# Reshaping an antibody against a DUF4177 protein

The target was a DUF4177 domain-containing protein from Alteromonadales.

Target sequence: MSKKIWNVKFIAGNPEIFTAVKIADKSPFTRAAANEAFENLASKGWRVWVEHVDTGERIAESSAEKQYSTQ

Starting antibody Fv, each chain numbered sequentially: VH: QVQLVESGGGVVQPGRSLRLSCAASGFTISDYNMHWVRQTPDRGLEWVAIIMYGGDEKFYADSVKGRFTISRDNYKNTLYLQMNSLRAEDTAVYFCARTGGKRKKNRGFEYWGQGTLVTVSS VL: DIQMTQSPSTLSASVGDRVTITCRASQSVSSYLAWYQQKPGKAPKLLIYKASSLQTGVPSRFSGSGSGTEFTLTISGLQPDDFVTYYCLQRLGLYTFGQGTKVEIK

Folding the sequences together gives this model.
């Protein structure tokens, strides 16, 4: 069984007011589920990445130049 | 004009609790994002917590999550930090600070109090 | 979390010198970086916001530049009151300060 060891994180908020790193709901994920969550958030234009829960190793990230999400 | 005055610091033993207060004047505290920031000689400045204007949405540094609670009393125009399960590494000068809010853009911490010292030791 | 690495930790200079302090972020913070000055026993004072904008009441000898991951604070023509400590702050992912740079008289 695939381990759930991948957090999907993104930057949320309005940078003119306040922005924070947030963790996607249901984190941590298996690798396959993390890639799916990442692609969903990245397709919406969020600055998002996938990292290991213990080591912080990044296995995916969106462009640094994309706009930040507003929730 | 804008003033922030912290109080409630002191010497406490590890595992104990302490509540800090920050009296605000010259502005309505609920219109702004309010913060606690702490400082030690060896670790420098460390952001601790924010409470967002208008509501009670809050964020914390990982080092204090689950132990510290930021809050405010809009009637008294006062910000609080409840510090539970205190550790030696929580020893610091604690500042309250204001960033932007409902009608002001965030430039970073523009206004600070004078700080209050918390010492956690046996 | 976004880490900030500030360099140098200590800088020796003379009155009138031009000095440069650098901050590097572990990931892009766009232009959401500020610079603070702190005198002993006092709260920090905002100097530069949004990487390069001078805060009201701050002398023009202070300037900031950079975007993304690398930022600099430049002080042109150091004055006696400038021999204090400086911090950068990122504010894109919560808030993270650099570890500080103490500017000392040579």
């Amino acid at each position: 069984m695939s381990k759930k060891i991948w957090n999907v994180k993104f930057i949320a908020g309005n940078p003119e007011i306040f922005t924070a790193v947030k963790i996607a709901d249901k984190s941590p994920f298996t690798r396959a589920a993390a890639n799916e969550a990442f692609e969903n958030l990245a397709s919406k234009g969020w600055r998002v990445w996938v990292e290991h829960v213990d080591t912080g190793e990044r296995i995916a990230e969106s462009s640094a130049e994309k706009q930040y999400s507003t929730q | 004009q804008v003033q922030l005055v912290e109080s409630g610091g002191g010497v406490v033993q590890p595992g104990r609790s302490l509540r800090l207060s920050c009296a605000a004047s010259g502005f309505t505290i609920s219109d702004y994002n309010m913060h606690w920031v702490r400082q030690t000689p060896d670790r420098g400045l460390e952001w601790v917590a924010i409470i967002m204007y208008g509501g009670d949405e809050k964020f914390y540094a990982d080092s204090v999550k689950g132990r510290f609670t930021i809050s405010r009393d809009n009637y008294k125009n006062t910000l609080y930090l409840q510090m539970n399960s205190l550790r030696a590494e929580d020893t610091a000068v604690y500042f309250c600070a204001r960033t932007g809010g409902k009608r002001k853009k965030n430039r970073g911490f523009e206004y600070w109090g004078q700080g209050t010292l918390v010492t956690v030791s046996s | 979390d976004i880490q900030m690495t500030q360099s140098p930790s200590t800088l020796s200079a003379s009155v009138g010198d031009r000095v440069t302090i650098t901050c590097r972020a572990s990931q892009s913070v766009s232009s959401y970086l500020a610079w603070y000055q702190q005198k002993p026993g006092k709260a920090p004072k905002l100097l530069i916001y949004k990487a390069s904008s001078l805060q009201t009441g701050v002398p023009s000898r202070f300037s900031g530049s950079g975007s993304g991951t690398e930022f600099t604070l430049t002080i042109s023509g150091l004055q006696p009151d400038d021999f204090v400590t400086y911090y950068c702050l990122q504010r894109l992912g919560l808030y993270t300060f650099g570890q500080g740079t103490k500017v000392e008289i040579k």

Nothing was measured in a lab: every structure and outcome here was a computational prediction.

## Around the target's Ile17 and Phe18

The first mutant carried light L94I, in CDR-L3, and the predicted verdict was an equivalent binder. Light Leu94 had rested against the target's Phe18 and Ala20, its backbone hydrogen-bonded to that of Thr19. Isoleucine lost Phe18 but kept the rest, while heavy Asn33 gained a hydrogen bond to the target's Ile17 backbone. The starting design stayed.

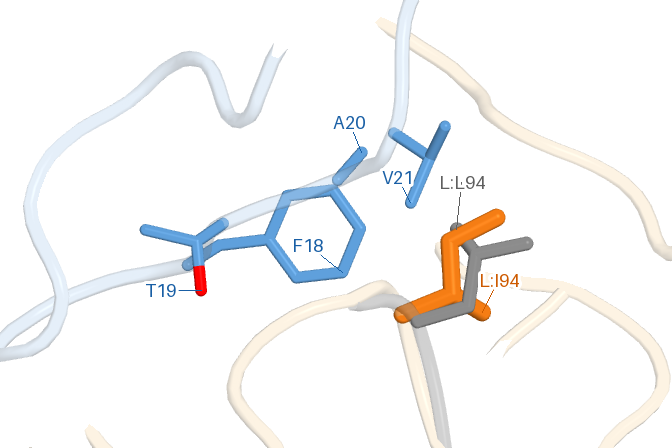
Light L94I near the target's Phe18, Thr19, Ala20 and Val21, with the old side chain gray, the new one orange and target residues blue. Here and below, any dashes link polar atoms that lie close in one sampled model; the text counts only contacts that most of the models share.

With heavy N33L, in CDR-H1, predicted binding stayed level. Asparagine had only grazed the target's Ile17 and Phe18. Leucine settled against Ile17, a reasonable hydrophobic pairing that brought no clear benefit, and it was not kept.

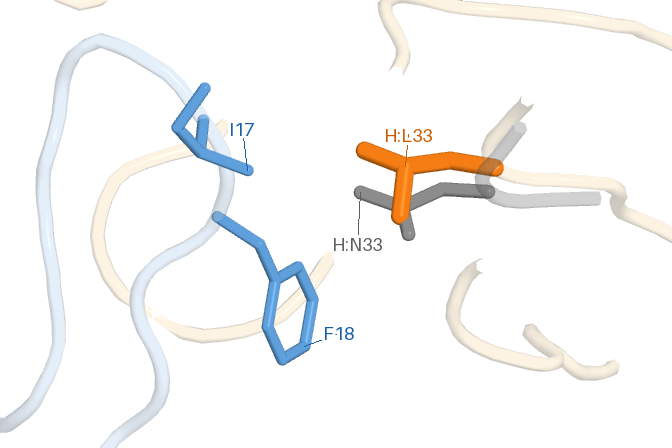
Heavy N33L beside the target's Ile17 and Phe18.

In silico, heavy N106R lowered affinity. This CDR-H3 asparagine had leaned on the target's Ile17 and hydrogen-bonded to the backbones of Glu16 and Ile17. With arginine, the complex could not be placed reliably. A long, charged side chain probably could not replace a short amide working so close to the target's backbone.

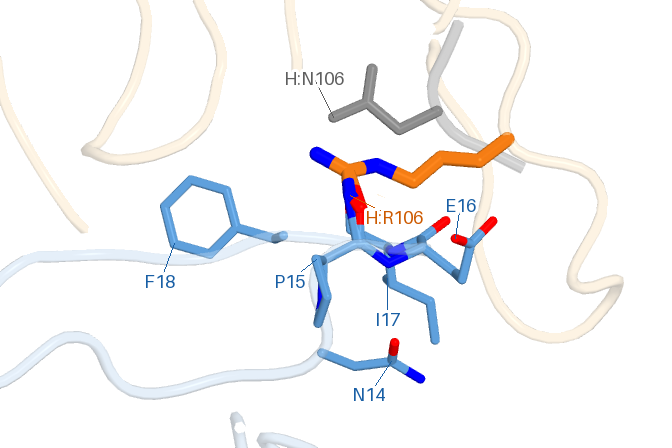
Heavy N106R by the target's Pro15, Glu16, Ile17 and Phe18.

## The light chain's loops and their neighbors

Grafting light S30Y onto the starting design greatly improved its predicted grip. The CDR-L1 serine had made no lasting contact. Tyrosine lay against the target's Arg47, Glu65 and Tyr68, and hydrogen-bonded to the backbone of Ser63. Light Tyr32 also gained contact with the target's Tyr68, though light Ser28 lost a hydrogen bond to Arg47. A broad ring with a polar tip apparently reached a surface that serine could not. This became the best design so far.

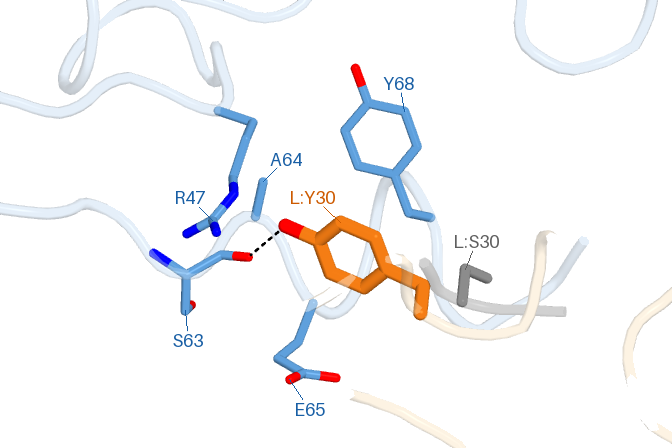
Light S30Y with the target's Arg47, Ser63, Glu65 and Tyr68.

For the mutant combining heavy N33D, light Y30F and light L92N, expected binding was far weaker than that of the best design so far. No dependable pose emerged. Phenylalanine lacked the hydroxyl of light Tyr30, asparagine replaced a leucine that had nestled against the target's Ile11 and Tyr68, and aspartate put a charge near its hydrophobic Ile17 and Phe18. Any of these could have contributed.

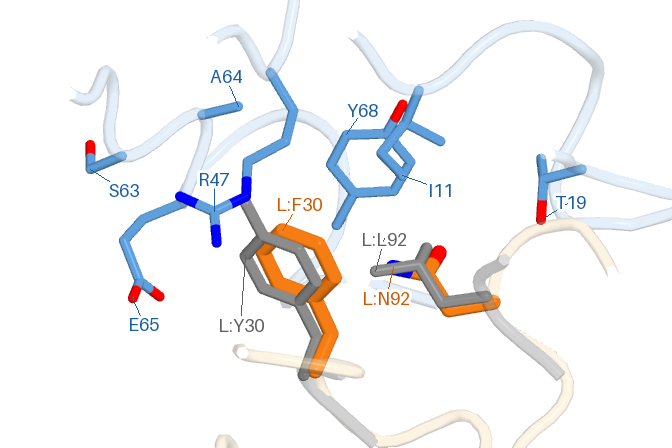
Light Y30F and L92N, laid onto the earlier design's pose, near the target's Ile11, Thr19, Ser63, Glu65 and Tyr68.

Heavy F59L, light Y32M and light R91Y came next, and the predicted verdict was a badly impaired binder. Heavy Phe59 had touched the target's Phe18 and Lys22, and light Tyr32 its Pro15 and Tyr68. Light Arg91 had hydrogen-bonded to the target's Pro15 backbone and, through its own backbone, to Thr19. The mutant had no trustworthy pose, so the cost of each change remained unknown.

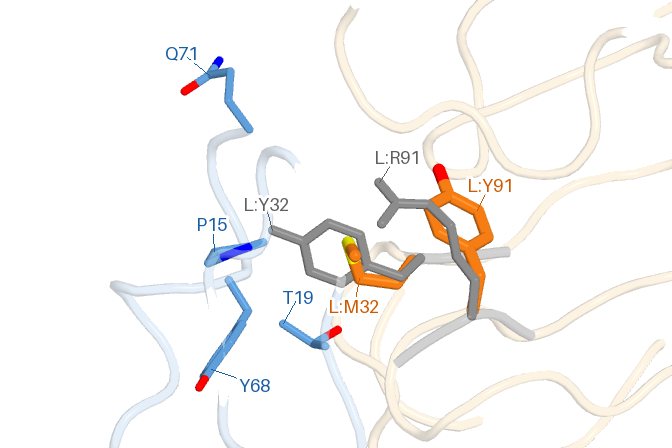
Light Y32M and R91Y near the target's Pro15, Thr19 and Tyr68.

Given light G93L, predicted binding dropped. This CDR-L3 glycine had just brushed the target's Thr19, Ala20 and Val21. The mutant docked differently, with leucine against the target's Trp46, suggesting that the original arrangement had little room for a bulky side chain there.

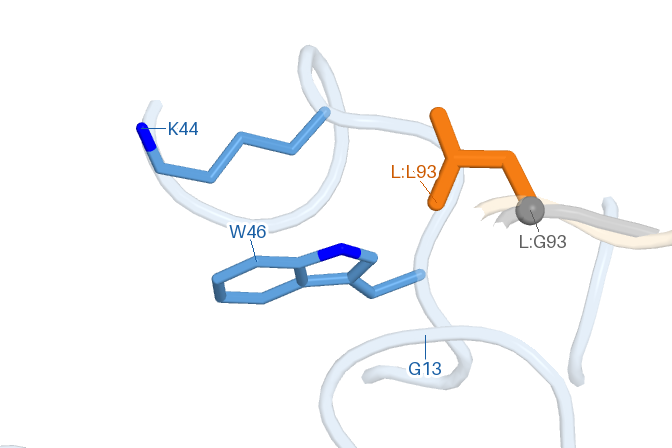
Light G93L, with the old binder laid onto the new pose, near the target's Gly13, Lys44 and Trp46.

## CDR-H3, CDR-L3 and the nearby loops

In silico, heavy K105N, light Q55H and light L94F together raised affinity. Heavy Lys105 had rested on the target's Glu16, whereas asparagine formed a backbone-to-backbone hydrogen bond with it. Light Phe94 kept leucine's contacts and extended to the target's Val21, plausibly covering more hydrophobic surface. Light position 55 made no steady contact either way. Heavy Asn33 and light Ser26 also gained hydrogen bonds, to the target's Ile17 and Arg58 respectively. No single change could take the credit, and all three were carried forward.

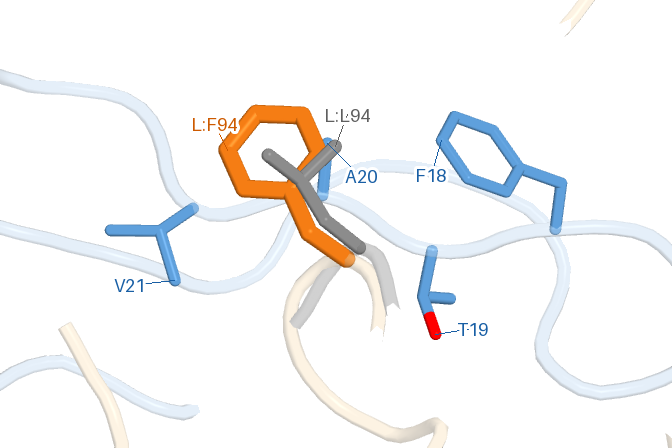
Light L94F against the target's Phe18, Thr19, Ala20 and Val21.

Adding heavy G100S to the best design so far tightened its modelled grip. Neither glycine nor serine at this CDR-H3 position held a contact with the target. Elsewhere, light Asp1 gained a salt bridge to the target's Lys9 and touched Val21, while approaching the like-charged Glu51. Serine may have restrained the loop, but its own contacts did not explain the gain. It was kept.

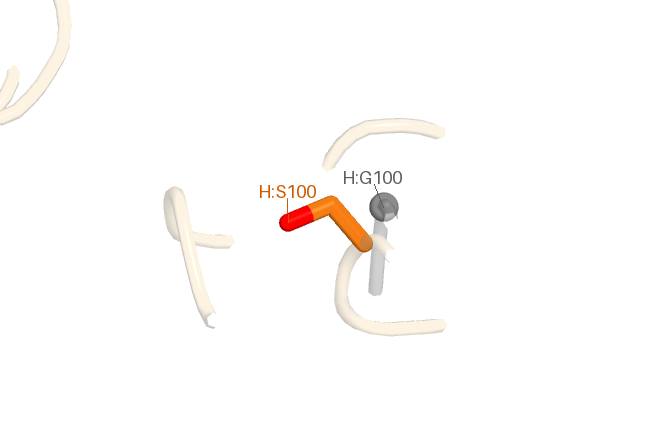
Heavy G100S, with no target residue close enough to be drawn.

For heavy Y53F, in CDR-H2, expected binding was on par with the best design so far. Both rings sat against the target's Ile17, so the hydroxyl seemed dispensable. Tyrosine stayed.

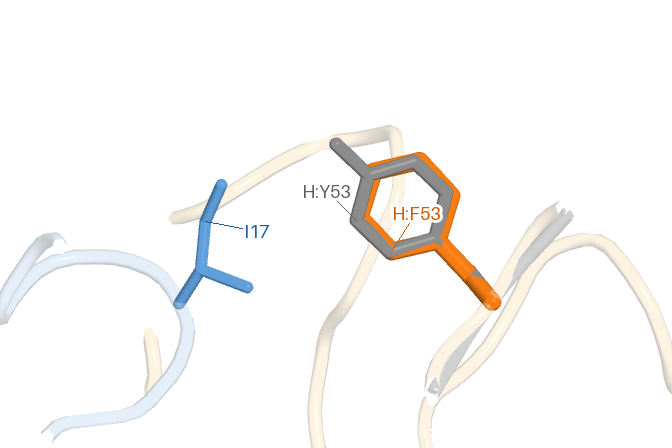
Heavy Y53F beside the target's Ile17.

## CDR-L1 and the target's Arg47, Glu65 and Tyr68

For heavy N105S with light Y30H and Y32M, the predicted verdict was an impaired binder. Heavy Ser105 lost the backbone hydrogen bond to the target's Glu16. Light His30 only skimmed the target's Ala64 and Glu65, and light Met32 kept Pro15 but let go of Tyr68. Losing both tyrosines' hold on the target's Tyr68 plausibly mattered, though the changes could not be separated.

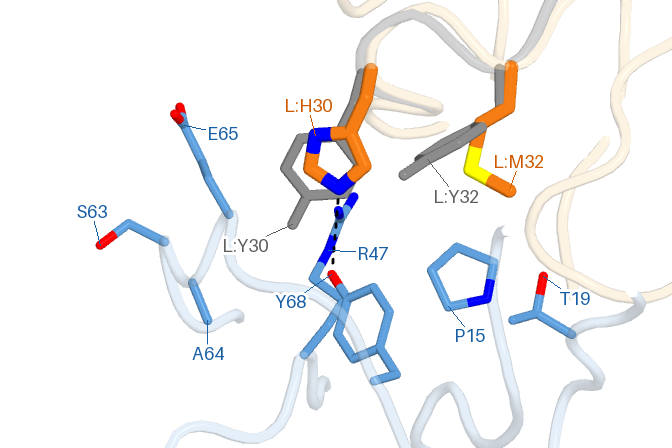
Light Y30H and Y32M near the target's Pro15, Ser63, Ala64, Glu65 and Tyr68.

With light Q27G, K50Q and R91H, predicted binding fell sharply. Glycine gave up light Gln27's hydrogen bond to the target's Arg47 and its contact with Trp49. Histidine lost light Arg91's hydrogen bonds to the target's Pro15 and Thr19, while light Lys50 had had little contact to lose. Heavy Asn106 also slipped off the target's Ile17. New backbone hydrogen bonds from light Asp1 and Ser28 apparently could not compensate.

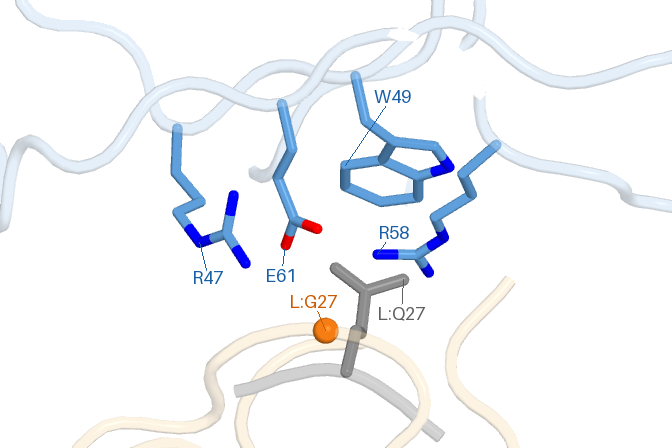
Light Q27G near the target's Arg47, Trp49, Arg58 and Glu61.

In silico, light Y30R lowered affinity by a wide margin. Arginine might seem a natural partner for the target's Glu65, but it touched that residue without forming a salt bridge. The Ser63 hydrogen bond vanished, and light positions 30, 32 and 92 all lost the target's Tyr68.

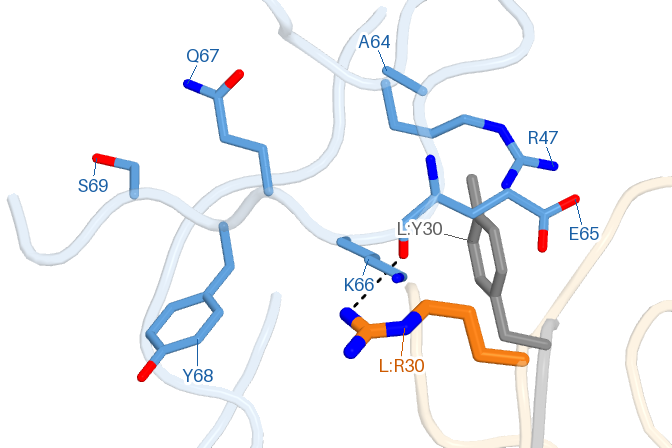
Light Y30R near the target's Arg47, Glu65 and Tyr68.

Putting light Y30V into the best design so far greatly loosened its predicted grip. Valine also touched the target's Glu65 while missing Ser63 and Tyr68. Taken with arginine, this suggested that neither length nor hydrophobicity alone could replace tyrosine's ring and hydroxyl.

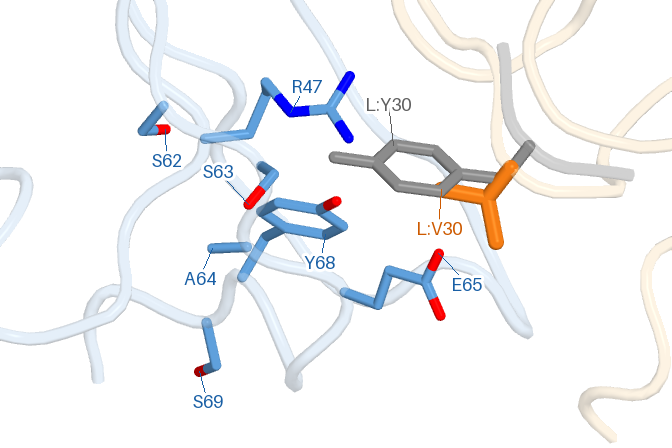
Light Y30V near the target's Ser63, Glu65 and Tyr68.

## CDR-L3 and the target's Phe18

For light Y95M, expected binding was far weaker than that of the best design so far. Methionine still met the target's Phe18, and heavy Trp47 joined it. However, heavy Asn106 lost its hold on the target's Glu16 and Ile17. The tyrosine ring may have helped position that stretch of the target against CDR-H3, which a flexible methionine could not do.

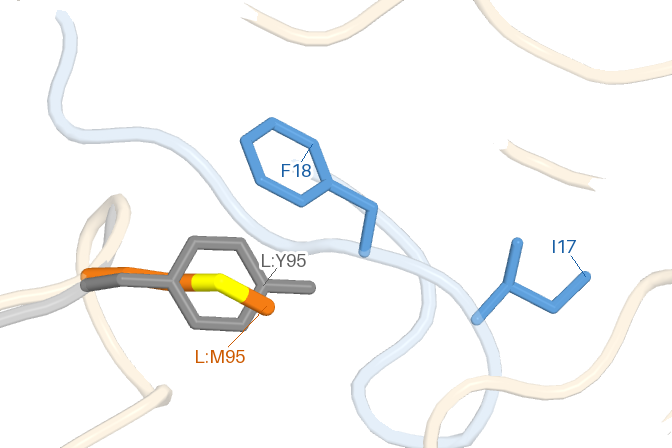
Light Y95M beside the target's Ile17 and Phe18.

## What the predictions favored

The best design overall carried heavy G100S and K105N with light S30Y, Q55H and L94F. It was predicted to bind far better than the start, with a confidently modelled interface.

Final sequence: VH: QVQLVESGGGVVQPGRSLRLSCAASGFTISDYNMHWVRQTPDRGLEWVAIIMYGGDEKFYADSVKGRFTISRDNYKNTLYLQMNSLRAEDTAVYFCARTSGKRKNNRGFEYWGQGTLVTVSS VL: DIQMTQSPSTLSASVGDRVTITCRASQSVYSYLAWYQQKPGKAPKLLIYKASSLHTGVPSRFSGSGSGTEFTLTISGLQPDDFVTYYCLQRLGFYTFGQGTKVEIK

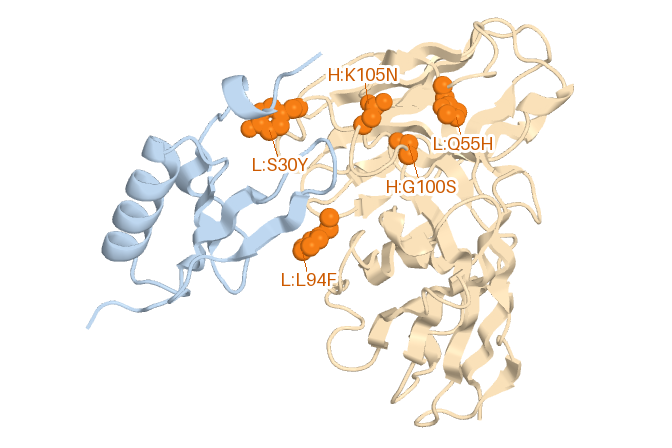
The final complex, with the target pale blue, the binder pale orange and side chains that differ from the start as orange spheres.

The predictions favored a hydrophobic cradle for the target's Ile17 and Phe18, built from heavy Ile50, Met52, Tyr53 and Phe59 with light Phe94 and Tyr95. Backbone hydrogen bonds along the target's Pro15 to Thr19 accompanied it, involving heavy Asn33, Asn105 and Asn106 and light Arg91, Leu92 and Phe94. Of these positions, the clearest preferences were a compact asparagine at heavy 106 and tyrosine at light 95. Heavy 33, heavy 53 and light 94 tolerated alternatives, and serine was preferred to glycine at heavy 100.

At the target's Ser63, Glu65 and Tyr68, the predictions strongly favored tyrosine at light 30, with light Tyr32 and Leu92 alongside. They argued against serine, valine or arginine at light 30, arginine at heavy 106, methionine at light 95, and bulk in place of light Gly93.